# Editing a nanobody against reactive intermediate/imine deaminase

Target, reactive intermediate/imine deaminase: MPGTESHSSPSRGVVSTPRAPKAIGPYSQGIKAGDFLFTAGEAGVDPASGKLVEGGITAQTRQALENIRAILEAAGSSLRSVVKCGVFLADLADFQAMNAVYAEFFPADKGPPARTTVQAAKLPMSALVEIDAVVLLA

Starting nanobody, numbered sequentially rather than by an antibody scheme: QVQLVESGGGLVQSGDSLRLSCTASGRTVSKDDLGWYRQAPGKRRELVADIDDDGRTTYADSVKGRFTISRDNTKDTVYLQMNSLKPEDTAVYYCNAKPPKTRDDYWGKGTQVTVSS

In silico complex, binder last:
Amino acid sequence: MPGTESHSSPSRGVVSTPRAPKAIGPYSQGIKAGDFLFTAGEAGVDPASGKLVEGGITAQTRQALENIRAILEAAGSSLRSVVKCGVFLADLADFQAMNAVYAEFFPADKGPPARTTVQAAKLPMSALVEIDAVVLLA
Amino acid sequence: QVQLVESGGGLVQSGDSLRLSCTASGRTVSKDDLGWYRQAPGKRRELVADIDDDGRTTYADSVKGRFTISRDNTKDTVYLQMNSLKPEDTAVYYCNAKPPKTRDDYWGKGTQVTVSS
């Protein structure tokens, strides 16, 4: 049996890393709460420039997932512990192209997380994709 | 019955190196994701490093550049090379195996690593 939490009270903590895009509003990149970590929605933004990456849906999906990965690593976790993703597309016509990149990070044969995928009316910065994640902490 | 047995922990000084080993028995772990977690007193257990069956690795930010995970599937063994140890690395270190597609992780009992300043 894994070791217990250090004590019985739920904990809450902020996760922040320069390896993911700086928050551009009143939100945290990630929040640990009890047994879970919740990430903010991540778009395909280059953390260094603060701008959407070029290369369309494929490049933006990859960068969004790399940004999520960075948040998890800062929190002492990994993509292997993700239990849920939300995927928000500007246009559902991009579903298959997004899905091809997504599968590199969450292979179908390795128990991928639960997922919701929807088309949004509009995404911040006119992004093509935004992804959030829920993680089960060890 | 499945067991993961860690070894290589101990008391060392800041700046020293240690190598942890974890050997599985009762099942083959060559298809599993293998990992090292640690728990310091008063803290939640956190990932240190993991490695999948293709050799792809993840490291926690706190250990990048200092720690290296590797595996030997012929021995059902995962290793953690820990260099440039700091007092902040003091913890019980646990081995973990995650079978493909199943939710049931296997855990070792842990090995203490203590780093004095």

Structures and outcomes alike are computed: a prediction, not an assay, decides each verdict.

## Trial 1: D50→G

Carrying D50→G, the binder is predicted to bind far more weakly than the reference, meaning the best design so far, here the starting nanobody. In the reference, CDR2 residue D50 hydrogen-bonds to target S78 and forms a salt bridge with target R80 while resting against it. A carboxylate suits this spot because it can serve a hydroxyl and a positive charge together. Glycine has no side chain to do either, and the variant has no reliable placement on the target.

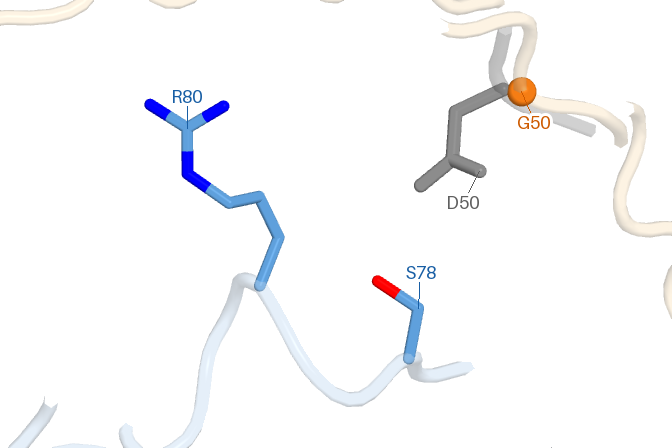
Binder edit D50→G beside target S78 and R80, with the old side chain in gray, the new residue in orange and the target's residues in blue. The close-ups each come from a single predicted structure, whose polar contacts are dashed; the discussion ignores those that don't recur across predictions.

## Trial 2: D52→N

D52→N is flagged for a large predicted loss of affinity. Binder D52, also in CDR2, makes its own salt bridge to target R80. Asparagine keeps nearly the same size and shape and can still hydrogen-bond, but it is neutral, and the modelled complex becomes uncertain. So large an effect from so small a change suggests that the charge itself matters here.

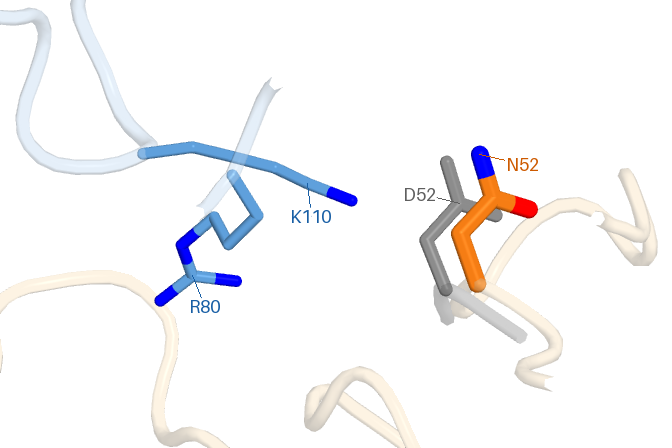
Binder edit D52→N with target R80 and K110.

## Trial 3: D33→G/D50→I

Variant D33→G/D50→I is modelled as a severely compromised binder. In the reference, CDR1 residue D33 lies against target R80 and forms salt bridges with it and with target K110. Glycine removes that acid, while isoleucine puts a hydrocarbon where binder D50 meets target S78 and R80. No dependable binding mode emerges. Since editing position 50 alone can be very damaging, this pair does not reveal how much D33 matters.

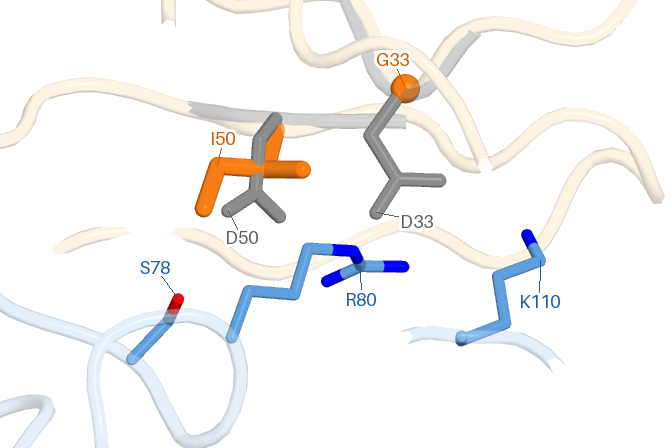
Binder edits D33→G/D50→I, laid onto the reference pose, with target S78, R80 and K110.

## Trial 4: D52→G

Introduced into this binder, D52→G is a major setback for predicted binding. The side chain that pairs with target R80 is gone, and the variant cannot be placed with confidence. Glycine may also loosen CDR2, but asparagine fares badly here too, so the simplest inference is what both edits share: loss of the negative charge.

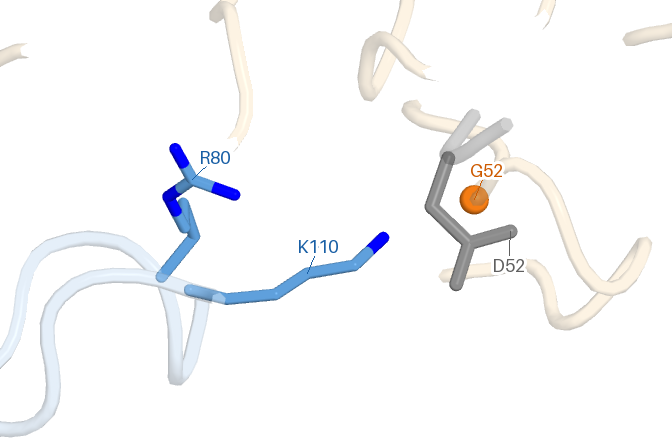
Binder edit D52→G with target R80 and K110.

## Trial 5: R56→L

With R56→L, the binder's predicted binding is impaired relative to the reference. CDR2 residue R56 engages target R80 through a backbone hydrogen bond. Leucine replaces a long, charged side chain with a branched, nonpolar one, and the binder's position becomes unclear. The site may prefer a polar residue, although the original contact does not settle the cause.

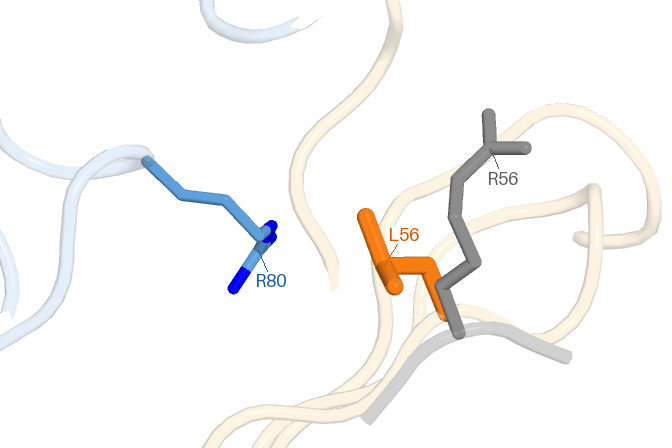
Binder edit R56→L with target R80.

## Trial 6: K101→R

The prediction flags K101→R as a loss of affinity. This CDR3 residue only grazes target D109, whether it is lysine or arginine, so the larger charged group gains nothing locally. Elsewhere, binder T58 no longer rests against target S78, and binder D61 loses its backbone-to-backbone hydrogen bond with target E73. These distant losses suggest a small shift in how the nanobody sits.

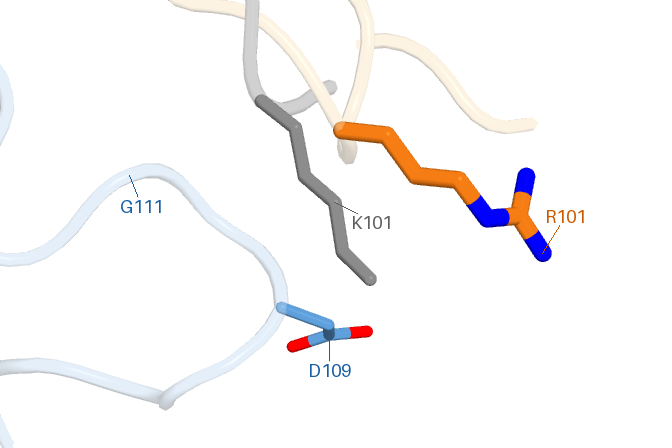
Binder edit K101→R with target D109 and G111.

## Trial 7: D52→Y/D53→W

Variant D52→Y/D53→W is computed to be a much poorer binder. In the reference, these neighbouring CDR2 acids form salt bridges, D52 with target R80 and D53 with target K110. Aromatic rings can interact favorably with positive side chains, but no convincing complex appears here. Lost charge and added bulk are both plausible causes, and the share due to position 53 cannot be separated out.

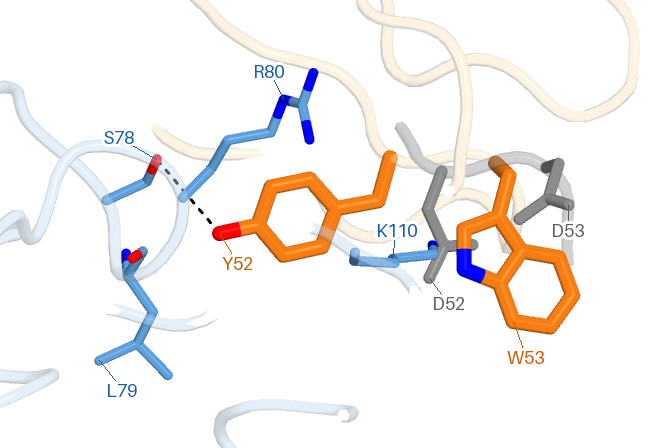
Binder edits D52→Y/D53→W with target S78, L79, R80 and K110.

## Trial 8: D50→S/D53→Q

In this binder, D50→S/D53→Q is expected to be a severe setback for binding. Both replacements are polar, but neither can reproduce the salt bridges from binder D50 to target R80 and from binder D53 to target K110. The docking is left unresolved. Hydrogen-bonding ability apparently cannot stand in for charge at one or both positions.

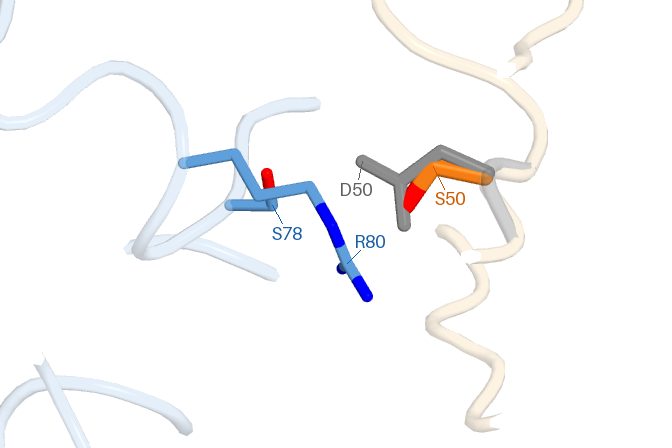
Binder edit D50→S, with the variant laid onto the reference pose, beside target S78 and R80.

## Trial 9: R56→K

Carrying R56→K, the binder falls far below the reference in predicted binding. Lysine preserves the positive charge, yet the arrangement in which binder R56 makes a backbone hydrogen bond to target R80 gives way to an uncertain one. Neither charge nor polarity alone seems sufficient at position 56. Arginine's flat, hydrogen-bonding end group, which lysine and leucine both lack, may matter, but the contacts do not show this.

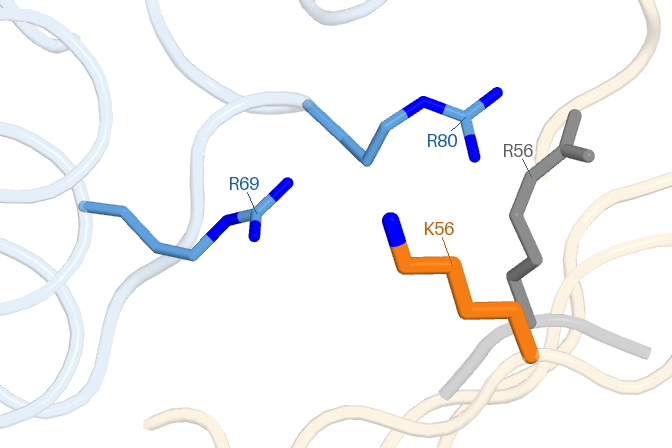
Binder edit R56→K with target R69 and R80.

## Trial 10: D50→N/T58→V

D50→N/T58→V is flagged for a steep drop in computed affinity. In the reference, CDR2 residue T58 sits against target E73 and S78 and hydrogen-bonds to target R80. Valine keeps its shape but lacks the hydroxyl, while asparagine keeps the shape of binder D50 but lacks the charge that pairs with R80. The variant finds no trustworthy fit. Shape alone appears insufficient around this arginine, though either edit could be responsible.

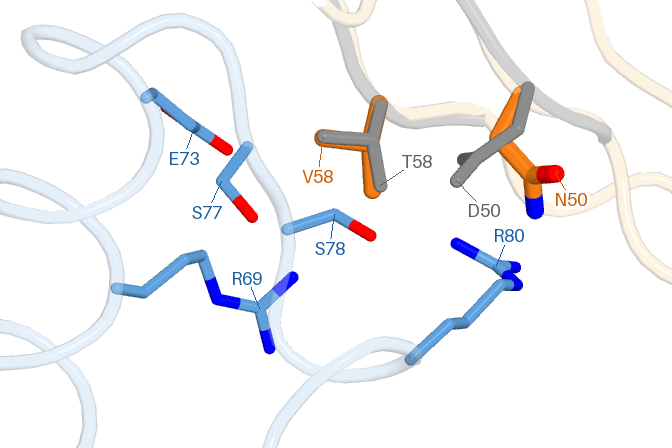
Binder edits D50→N/T58→V, laid onto the reference pose, with target residues including E73, S78 and R80.

## Trial 11: I51→Q

Variant I51→Q behaves in the prediction as a compromised binder. CDR2 residue I51 makes only glancing contact with target R80, so direct contacts do little to explain why glutamine leaves the complex poorly defined. This position usually faces into the nanobody fold, and a flexible polar side chain might unsettle the flanking binder acids D50 and D52. The starting design remains the reference.

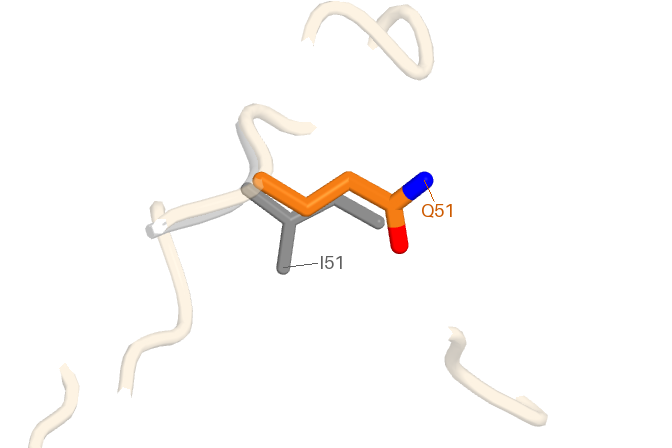
Binder edit I51→Q, with no target residue near enough to draw.

## Trial 12: P99→A

Introduced into this binder, P99→A is an improvement for predicted binding. Neither proline nor alanine at this CDR3 position keeps a consistent contact with the target, so the contacts do not explain the gain. Removing the proline ring frees the backbone, which might let the loop settle more comfortably. The edit is carried forward, and this variant becomes the reference.

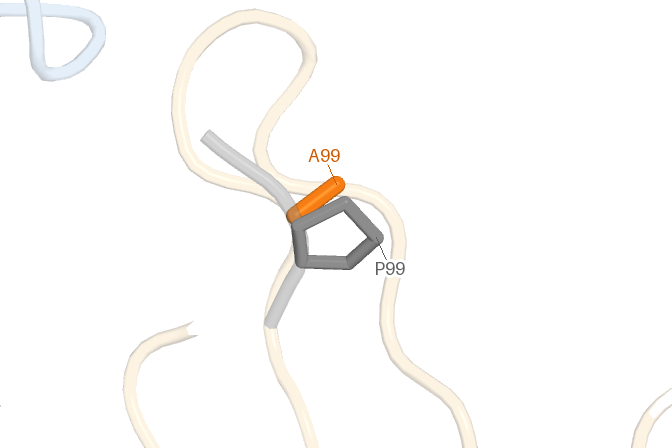
Binder edit P99→A, with no target residue near enough to draw.

## Trial 13: P100→I

With P100→I added, the binder is predicted to bind less well than the new reference. CDR3 residue P100 lies against target K110 and shares a backbone-to-backbone hydrogen bond with target G111. Isoleucine keeps the K110 contact but loses the hydrogen bond, perhaps because proline holds the backbone in the necessary orientation.

Binder D52 and D54 meanwhile gain salt bridges to target K110, so extra charge pairs do not guarantee a better result. The edit is not kept.

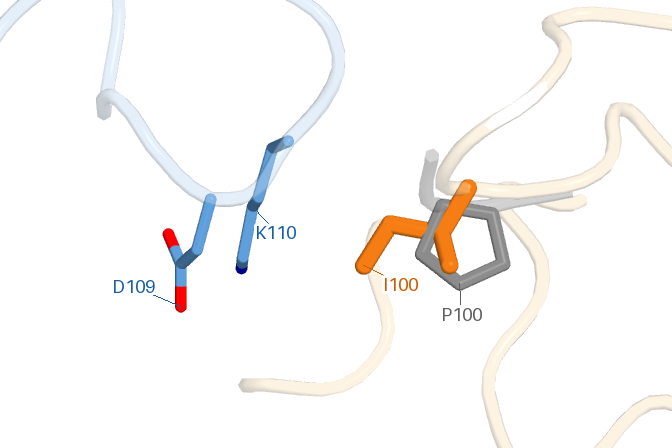
Binder edit P100→I with target D109 and K110.

## Trial 14: R56→H/T58→S

R56→H/T58→S is flagged for a predicted gain in affinity. Binder H56 retains the backbone hydrogen bond to target R80, and binder S58 also keeps its hydrogen bond to R80. The smaller serine gives up threonine's packing against target E73 and S78, and binder D61 no longer packs against E73.

These losses do not account for a gain. Histidine is flat and able to hydrogen-bond, like arginine's end group, but is mostly neutral, so it may ease repulsion near target R69 and R80. That would fit the results with leucine and lysine, but neither edit is tested alone. Both join P99→A in the reference.

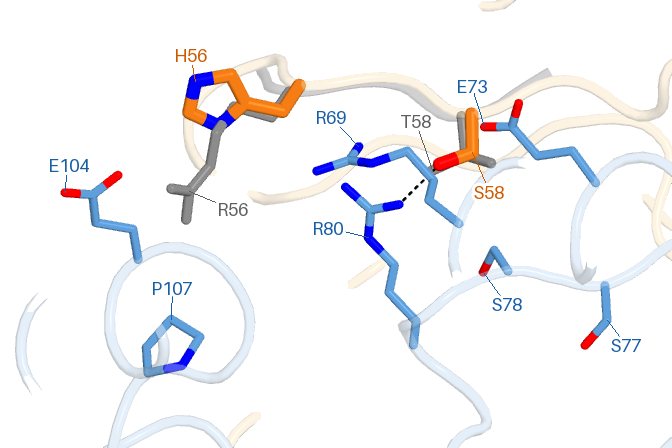
Binder edits R56→H/T58→S with target residues including R69, E73, S78 and R80.

## Trial 15: I51→P

Variant I51→P is modelled as an improved binder. Where isoleucine only brushes target R80, binder P51 packs against it and makes a backbone hydrogen bond to it. The surroundings adjust: binder D33 trades its salt bridge and packing with R80 for a backbone hydrogen bond, binder D50 shifts its packing from R80 to target S78, and binder L47 settles against target G76.

Proline restricts the backbone and may hold CDR2 in a shape that receives R80, which flexible glutamine would not do, although glutamine is tested in a different background. The edit is kept.

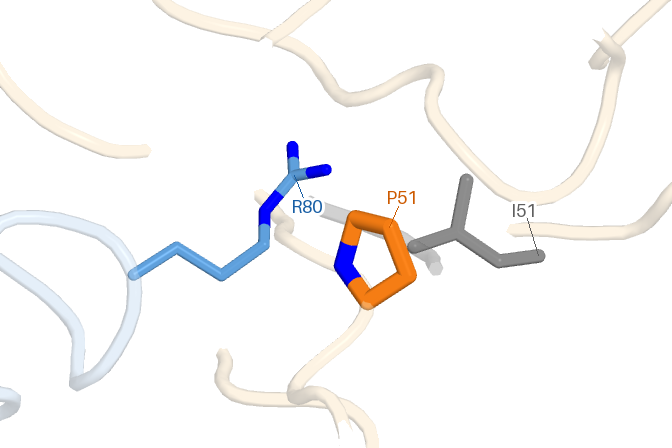
Binder edit I51→P with target R80.

## The design carrying I51→P/R56→H/T58→S/P99→A

The best design overall is: QVQLVESGGGLVQSGDSLRLSCTASGRTVSKDDLGWYRQAPGKRRELVADPDDDGHTSYADSVKGRFTISRDNTKDTVYLQMNSLKPEDTAVYYCNAKAPKTRDDYWGKGTQVTVSS

It is predicted to bind far better than the starting nanobody, and its interface is modelled with confidence. Several CDR2 residues have different partners in this complex. Binder D52 and D54 form salt bridges with target R69, while binder D53 lies against target R80, P107 and K110. Binder H56 rests on target R69, and both H56 and S58 hydrogen-bond to target E73. These differences cannot be assigned to any single edit.

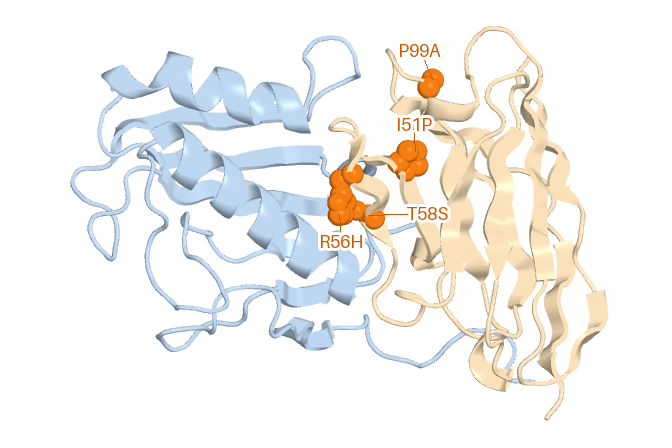
The whole final complex, with the target in pale blue, the binder in pale orange and the side chains that differ from the start as orange spheres.

## What this target wants from a binder

The predictions favor an acidic CDR2 facing the target's basic patch of R69, R80 and K110. Target R80 is the centrepiece, held in the final complex by a salt bridge from binder D50 and backbone hydrogen bonds with binder D33 and P51. Aspartate is favored at binder positions 50 and 52, where every replacement tried brings a large predicted loss. The case for acids at 33 and 53 is weaker, since they change only alongside 50 or 52.

Around these acids, the predictions favor proline at 51 and the combination of histidine at 56 with a small hydroxyl side chain at 58. In CDR3, they prefer alanine to proline at 99 but proline to isoleucine at 100, so rigidity has to be judged position by position.

The framework contributes as well, although no trial edits it. Binder Y37, R45 and W107 pack against target A138, and binder L47 lies along target G76 to S78. Binder R44, D61 and K64 pair with target D35, R19 and E73, respectively.

The predictions argue against neutralizing binder positions 50 and 52, whether with small, polar or bulky residues, and against glutamine at 51 or leucine at 56. They also caution against trusting conservative swaps: D52→N, R56→K and K101→R all look mild, and all weaken predicted binding.